Designing a Minibinder Against a Fungal Glutathione Peroxidase

The target was a glutathione peroxidase from Agaricomycetes, possibly a single domain of it, and the binder was a 94-residue miniprotein.

Target sequence: MAAKDLVESAIQENKVTVFSKSFCPYCKAAKSLFATNFPDVKLTVYELDQRDDGGDIQSYLAEKTGQRTVPNIFINQKHIGGNDSVQALHKKGELATLVA

Starting design: GSENVIELTPDMSPAELKKLRKLLAKSDDYREIAKDEFRKSVDQLNAEDIAQAVHEVAFEKKVKSGKVPITVNGKPDEGAYFVIKPDGTVVFVR

This is the structural model for those sequences.
């Protein structure tokens, strides 16, 4: 599956999609924020470092969003950003509204 | 052996961190990652930032063993390298 098709299908089919690398502390922090505060919300995670096409996915995300870094987070088909973005939304109470 | 193996954790000694920063400042890979991913110069990276940067270098260069050479002027440094252990933790070997 081409990286574009994989990314677009993941974003379209899932409420919350996290493009991640398993070694990344910011990725762990974002996943932990969701697991702790929204345990009933399904988190669809792609660990790019554990996939042969991970580099292609990262390049497509950079083209699509302007963000090469992980975590790269989508909620309701909208690009949210990274860990700093979801932490900020959570502090404002806005993340709860998005995932509701 | 008599190799120095230094774990990249928050408890890393400041003196060892300073020496490591000096070495990494000579590496285009680590200078680029510091700027692009951390918005920092290499001398501002803490041990955890460096551990993440090592994983990024391993990812970008498709390193399959645990050993991640430090490239200086296009060539692997002869005396120092990183190792990514099976649990994902990173050590500096010199």
């Amino acid at each position: 599956m081409a990286a574009k098709d994989l990314v677009e299908s993941a974003i379209q089919e899932n409420k919350v999609t996290v493009f991640s690398k398993s070694f990344c502390p910011y990725c762990k922090a974002a996943k932990s924020l969701f697991a702790t505060n929204f345990p009933d919300v399904k988190l669809t995670v792609y660990e790019l470092d554990q996939r042969d096409d991970g580099g292609d996915i990262q390049s497509y995300l950079a083209e699509k969003t302007g963000q090469r870094t992980v975590p790269n987070i989508f909620i309701n088909q909208k690009h949210i950003g990274g860990n700093d973005s979801v932490q900020a939304l959570h502090k404002k109470g806005e993340l709860a509204t998005l995932v509701a | 052996g008599s190799e120095n193996v230094i774990e990249l954790t928050p408890d890393m000694s400041p003196a060892e961190l300073k020496k490591l920063r000096k070495l990494l400042a000579k590496s285009d890979d680590y200078r680029e990652i510091a700027k692009d991913e951390f918005r920092k110069s290499v001398d501002q990276l803490n041990a955890e930032d460096i551990a993440q940067a090592v994983h990024e270098v391993a990812f970008e260069k498709k390193v399959k063993s645990g050993k991640v050479p430090i490239t200086v002027n296009g060539k692997p440094d002869e005396g120092a390298y990183f190792v990514i252990k099976p649990d994902g933790t990173v050590v500096f070997v010199r």

The starting design presented mainly its third helix to the target. Along that helix, binder Gln52 rested on target Pro25, His55 lay against target Phe23, and Glu56 formed a salt bridge with target Lys21. One turn further on, binder Phe59 met target Lys21, Asp49 and Gly54. From the second helix, binder Glu37 reached the target's loop residue Thr69.

All structures and outcomes here were computed, with a predicted interface score rather than an experiment deciding each verdict. Every round made one or more changes to the binder's parent sequence, meaning the best design so far, and was compared with that parent.

Round 1. F59I put a branched aliphatic side chain in place of the ring that touched target Lys21, Asp49 and Gly54. The modelled interface deteriorated, and the variant could not be placed reliably on the target. Isoleucine is hydrophobic but shorter, and probably could not cover the same surface as a flat ring.

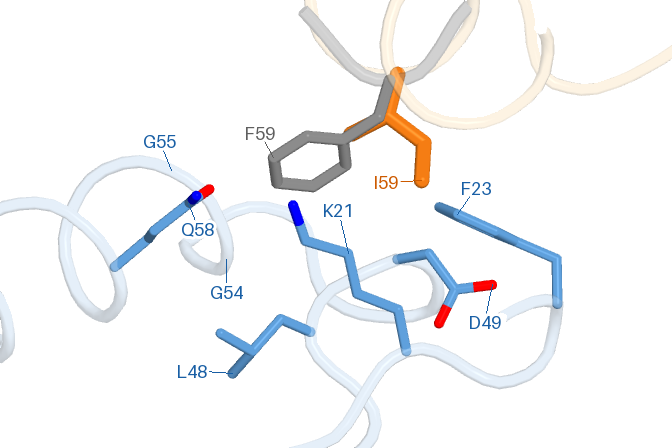
F59I laid onto the parent's pose near target Lys21, Asp49 and Gly54, with the old side chain gray, the new one orange and target residues blue. Each close-up shows one of several predicted models, with close polar atoms joined by dashes; the text counts only contacts that most of the models share.

Round 2. H55V/E56Y replaced both the histidine on target Phe23 and the glutamate paired with target Lys21. Predicted affinity was lower, and no dependable binding pose emerged. Tyrosine cannot form the salt bridge, and valine has little reach and favors helices poorly, so either change could have been responsible.

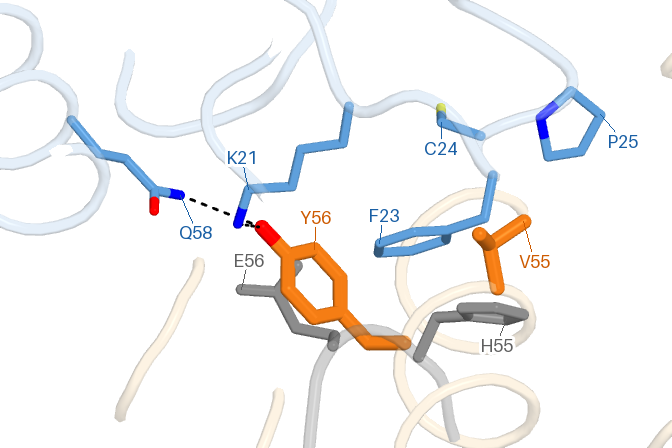
H55V/E56Y with target Lys21, Phe23, Cys24, Pro25 and Gln58.

Round 3. E56W exchanged the acidic partner of target Lys21 for a large aromatic residue. This was predicted to be damaging, and the binder's position became uncertain. Because the change came alone, it suggested that bulk at position 56 was no substitute for a negative charge facing the lysine.

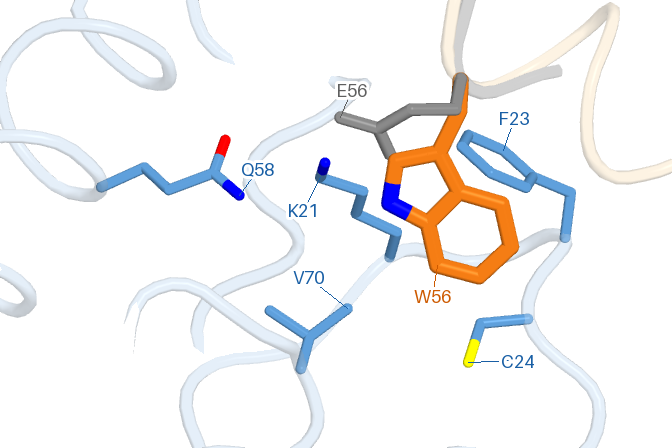
E56W with target Lys21, Phe23, Cys24, Gln58 and Val70.

Round 4. H55K introduced a long, positively charged side chain where histidine had lain against target Phe23. The variant was superior by the score and became the parent sequence. Lys55 touched the same phenylalanine, so the contacts alone did not explain the gain. A lysine can lay its methylene groups along an aromatic ring and offer its charge to the ring face, and either may have helped.

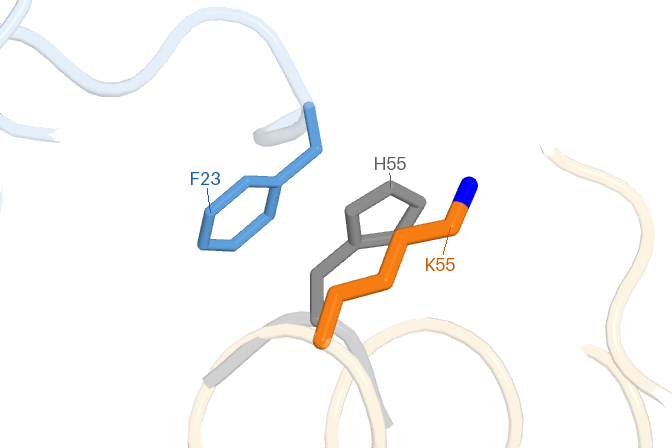
H55K beside target Phe23.

Round 5. F38M/Q52Y altered a helix 2 phenylalanine that had no consistent target contact and the helix 3 glutamine resting on target Pro25. The modelled interface improved greatly, and both changes were carried forward. Tyr52 spread across target Phe23, Cys24, Pro25 and Tyr26, while Met38 just grazed Tyr26. An aromatic ring is well suited to this largely nonpolar patch, although the gain could not be divided between the two changes.

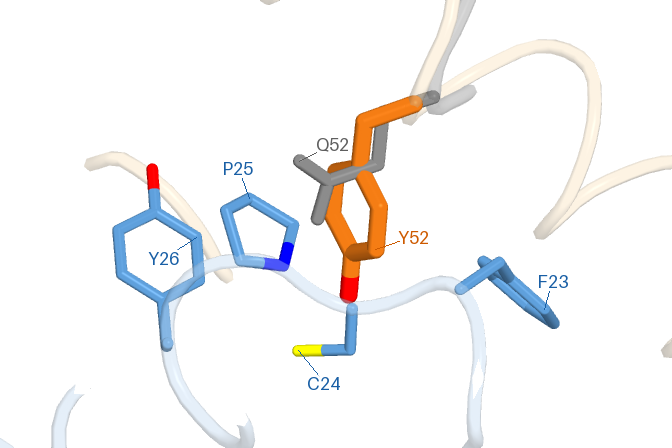
Q52Y with target Phe23, Cys24, Pro25 and Tyr26.

Round 6. E60K reversed the charge of a helix 3 glutamate that, in the current parent, hydrogen-bonded to target Gln58 and formed a salt bridge with target Arg68. The change was predicted to destabilize the complex. Lys60 made no lasting contact with the target, probably because it could neither accept a hydrogen bond nor pair with the like-charged arginine.

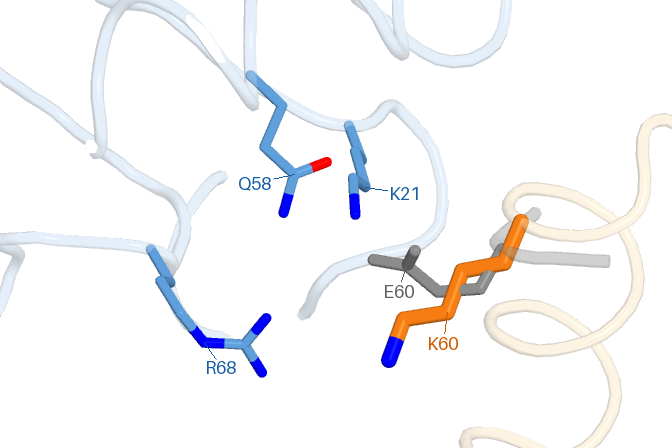
E60K with target Lys21, Gln58 and Arg68.

Round 7. K55D placed a short acid where lysine lay against target Phe23. Predicted affinity was much lower. Asp55 still touched Phe23, and binder Phe59 now did too, but binder Glu60 lost its hydrogen bond to target Gln58. A carboxylate is a poor partner for an electron-rich ring face, and the altered contacts along the helix hinted that it had shifted.

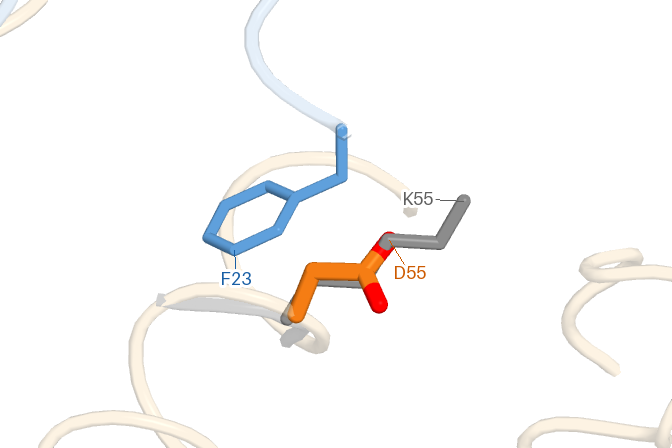
K55D beside target Phe23.

Round 8. M38K substituted a charged residue for the methionine at the edge of target Tyr26. The result was inferior by the score. Lys38 had no persistent target contact, which suggested that even a light nonpolar touch was worth having there. An effect on the binder's own packing was also possible.

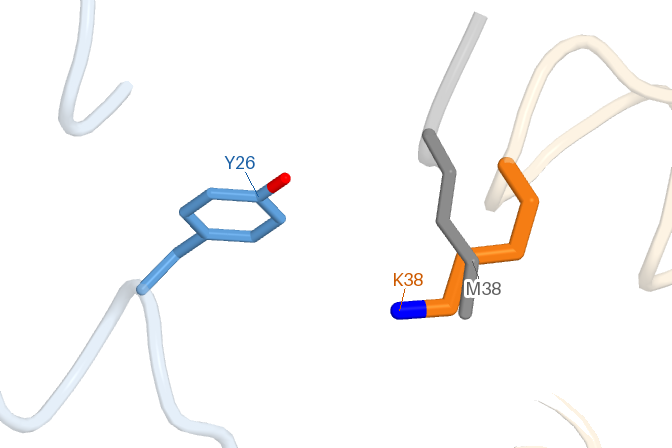
M38K near target Tyr26.

Round 9. F59Y added a hydroxyl to the ring that now lay against target Lys21, Leu48, Asp49, Gly54 and Gly55. The modelled interface deteriorated. Tyr59 touched target Lys21, Phe23 and Asp49 and hydrogen-bonded to the backbone of Leu48 and Gly55, but binder Glu60 lost its salt bridge with target Arg68. Accommodating the hydroxyl seemed to reposition the ring, at a cost that the new hydrogen bonds did not repay.

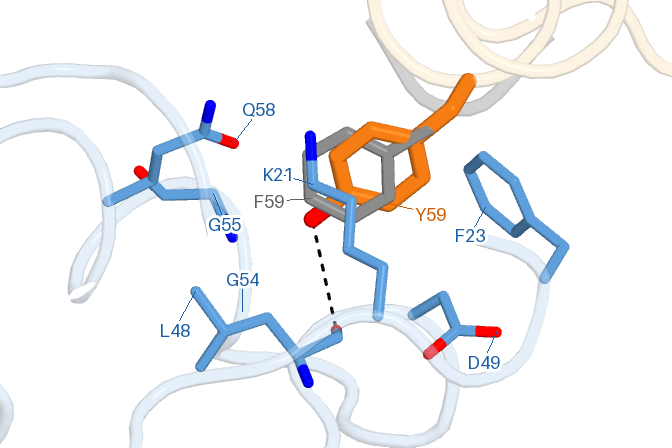
F59Y with target Lys21, Phe23, Leu48, Asp49, Gly54 and Gly55.

Round 10. E56R/E60W replaced the glutamate paired with target Lys21 together with the one that engaged target Gln58 and Arg68. The combination was predicted to be severely damaging, and it left no trustworthy pose. Arginine would face a like charge and tryptophan could not pair with Arg68, so the loss of both salt bridges was a plausible cause, with each change's share unknown.

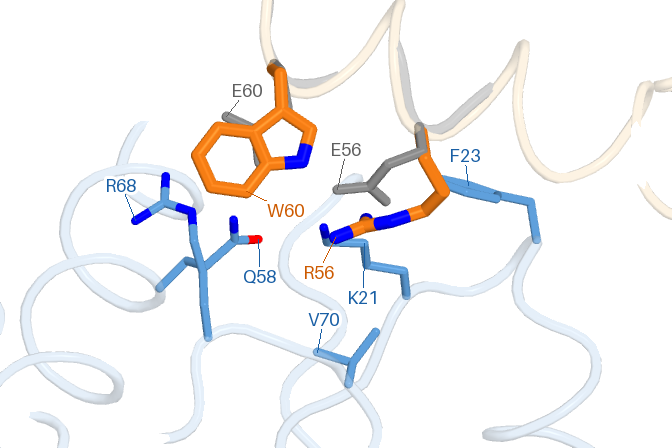
E56R/E60W laid onto the parent's pose, with target Lys21, Phe23, Gln58 and Arg68.

Round 11. E37S shortened and neutralized the helix 2 residue that rested on target Thr69. Predicted affinity was much higher, and this variant became the parent sequence. Ser37 only brushed target Tyr26 and Thr69, while binder Glu56 added packing against target Lys21 and Phe23. The likely benefit was indirect: a smaller residue at this edge may have let helix 3 settle more closely onto the target.

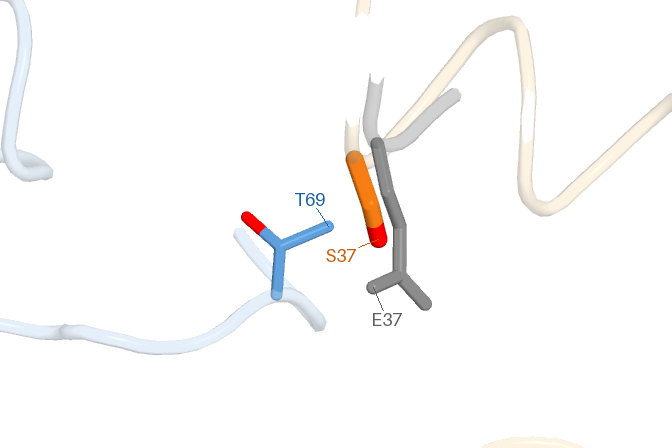
E37S beside target Thr69.

Round 12. E56Q/F59D neutralized the glutamate that lay against target Lys21 and Phe23, and put an acid in place of the ring contacting target Lys21, Leu48, Asp49, Gly54, Gly55 and Gln58. The pair was far inferior by the score. Gln56 hydrogen-bonded to Lys21, and Asp59 took over the salt bridge while also touching Phe23 and Asp49. However, the contacts with Leu48 and the glycines disappeared, as did binder Glu60's links to target Gln58 and Arg68. Relocating the charge pair apparently could not offset these losses.

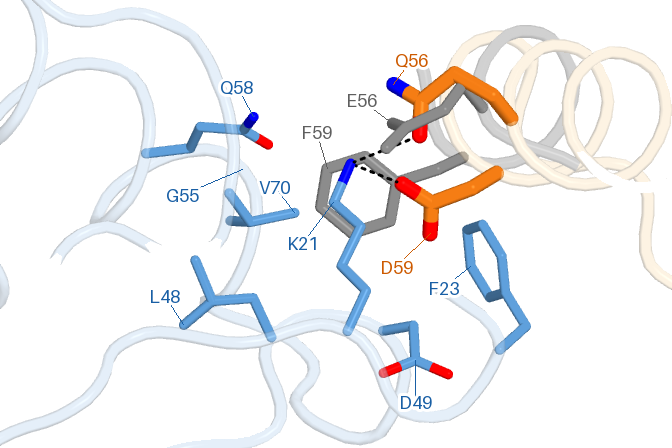
E56Q/F59D with target Lys21, Phe23, Leu48, Asp49, Gly55 and Gln58.

Round 13. E60L set a nonpolar side chain where glutamate had engaged target Gln58 and Arg68. The modelled interface deteriorated sharply. Leu60 made only glancing contact with Gln58, and binder Glu56 came away from target Phe23. Taken with E60K, this suggested that the site needed the carboxylate itself, since removing the charge was costly even without reversing it.

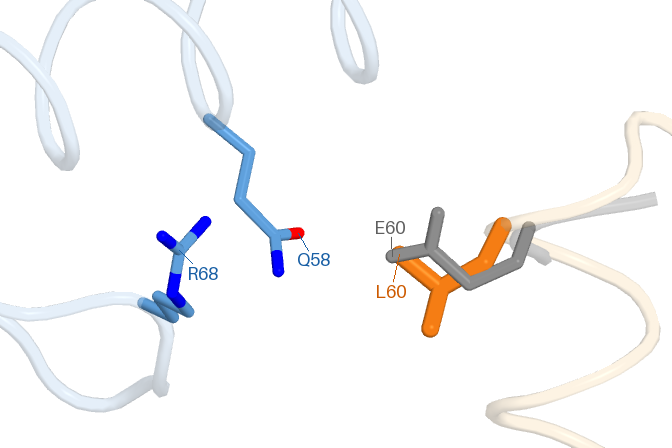
E60L with target Gln58 and Arg68.

Round 14. F59L kept position 59 hydrophobic but removed the ring lying between target Lys21 and the helix that carries Gly54, Gly55 and Gln58. This was predicted to destabilize the complex strongly. Leu59 touched target Lys21, Phe23 and Asp49 but no longer reached Leu48 or that helix, and binder Glu60 lost its hydrogen bond to Gln58. As with isoleucine, shape seemed to matter: glycines leave the backbone exposed, and a flat ring can lie closely against it.

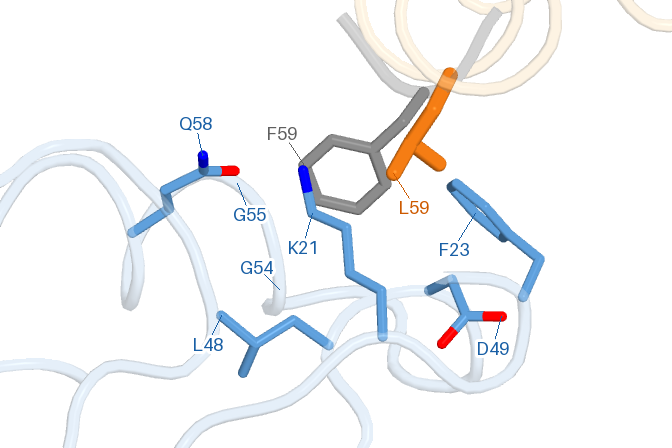
F59L with target Lys21, Phe23, Leu48, Asp49, Gly54, Gly55 and Gln58.

Round 15. Y52M/K55V replaced the tyrosine covering target Phe23 through Tyr26 and the lysine alongside Phe23. Predicted affinity was far lower, and the binder had no well-defined position on the target. Both changes reduced the surface offered to Phe23, which may have undone this end of the interface, but their effects could not be separated.

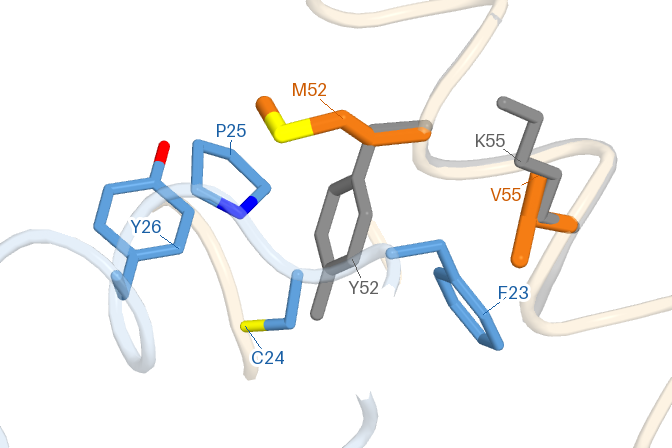
Y52M/K55V laid onto the parent's pose, with target Phe23, Cys24, Pro25 and Tyr26.

Round 16. K55M kept a long, unbranched side chain at the position beside target Phe23 but removed its charge. The variant was inferior by the score. Met55 still lay against Phe23, and a new salt bridge appeared between binder Lys64 and target Asp52, so the contacts did not account for the decline. Since lysine had outdone histidine, aspartate and methionine, its positive charge probably contributed something beyond packing.

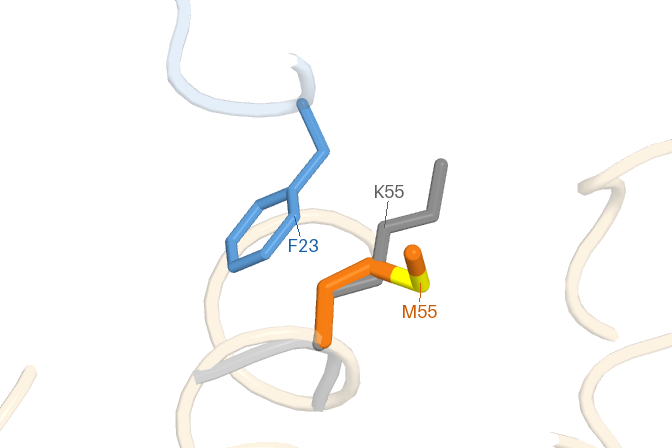
K55M beside target Phe23.

Round 17. S37D put a short acid in place of the serine that brushed target Tyr26 and Thr69. The change was predicted to be highly damaging. Asp37 kept the same faint contacts, but binder Glu56 lost the packing against target Lys21 and Phe23 that it had gained with E37S. This fitted the idea that extra size or charge at position 37 disturbed the seating of helix 3.

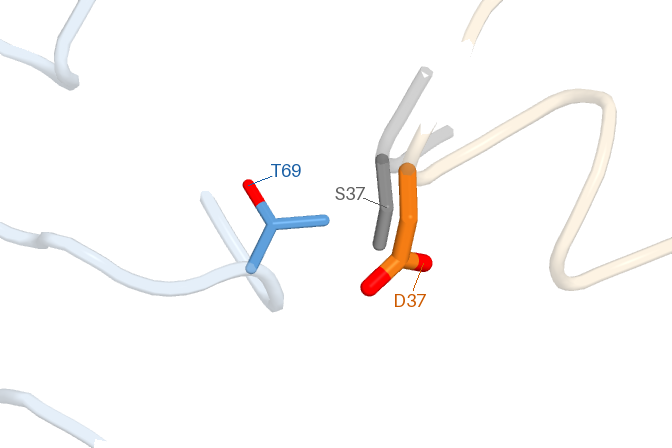
S37D beside target Thr69.

Round 18. F59E offered a carboxylate where the phenyl ring had contacted target Lys21, Leu48, Asp49, Gly54, Gly55 and Gln58. The modelled interface deteriorated severely, with no credible pose remaining. Although Lys21 was a possible partner, glutamate would have given up the ring's packing and brought a like charge close to target Asp49.

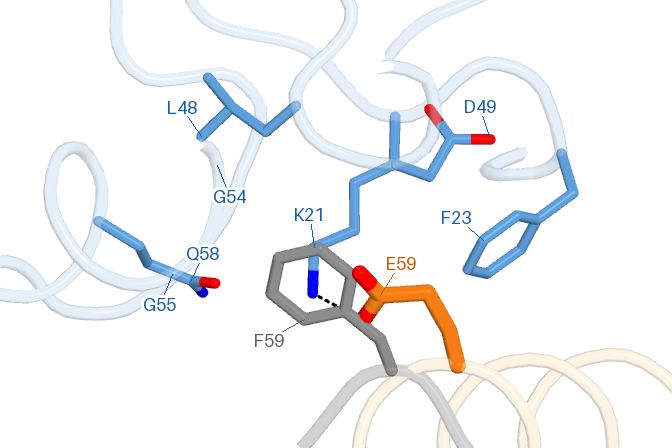
F59E with target Lys21, Leu48, Asp49, Gly54, Gly55 and Gln58.

Round 19. S37L placed a larger, nonpolar residue at the site that lightly touched target Tyr26 and Thr69. Predicted affinity was much lower. Leu37 merely grazed Thr69, while binder Met38 and Tyr52 lost their packing on target Tyr26 and binder Arg39 lost a salt bridge with target Asp84. Because uncharged leucine fell short of serine just as both acids had, limited room was the simplest explanation.

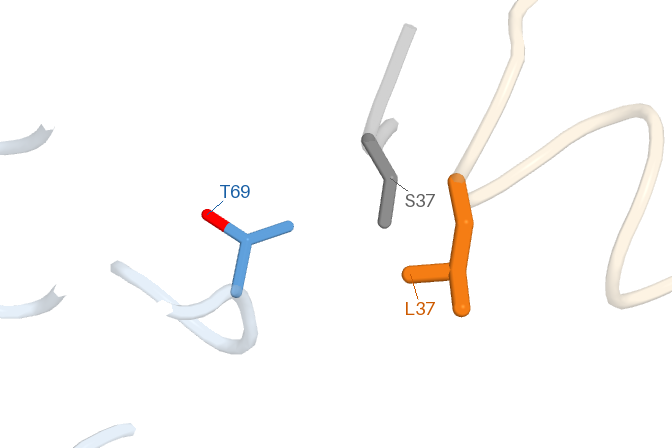
S37L beside target Thr69.

The best design overall was the one from round 11, carrying E37S/F38M/Q52Y/H55K. It was far superior to the starting design by the score, and its interface was predicted with confidence.

Final design: GSENVIELTPDMSPAELKKLRKLLAKSDDYREIAKDSMRKSVDQLNAEDIAYAVKEVAFEKKVKSGKVPITVNGKPDEGAYFVIKPDGTVVFVR

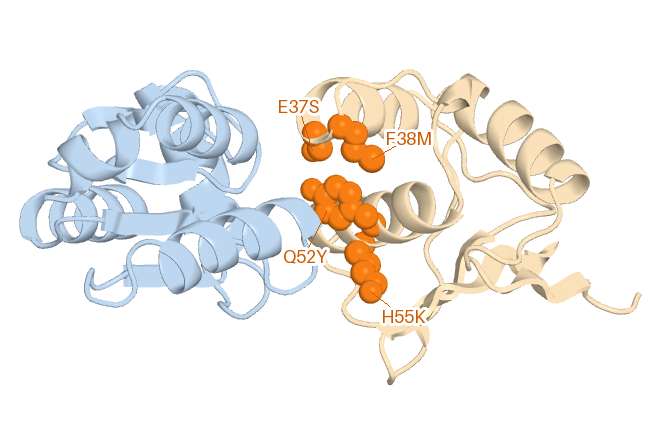
The whole final complex, with the target pale blue, the binder pale orange and the side chains that differ from the start shown as orange spheres.

For this target, the predictions favored a helix with an aromatic residue at each end of its contact surface. Binder Tyr52 covered target Phe23, Cys24, Pro25 and Tyr26, although it was never tested apart from other changes. Binder Phe59 lay among target Lys21, Leu48, Asp49, Gly54, Gly55 and Gln58, and no replacement matched it, whether aliphatic, acidic or as similar as tyrosine.

Around those rings, the predictions favored charges suited to their partners: binder Glu56 against target Lys21, Glu60 against target Arg68 and Gln58, and a long, positive Lys55 beside target Phe23. Away from that helix, they favored a small serine at binder position 37 and methionine over lysine at 38, next to target Tyr26. Binder Arg39 added a loop salt bridge to target Asp84, but was never varied.

By the same predictions, a designer should avoid removing either glutamate, losing or extending the ring at 59, placing an acid at 55, or crowding position 37. A new hydrogen bond or salt bridge was no guarantee of a better modelled interface, and several unfavorable changes also disrupted contacts made by residues that had been left alone.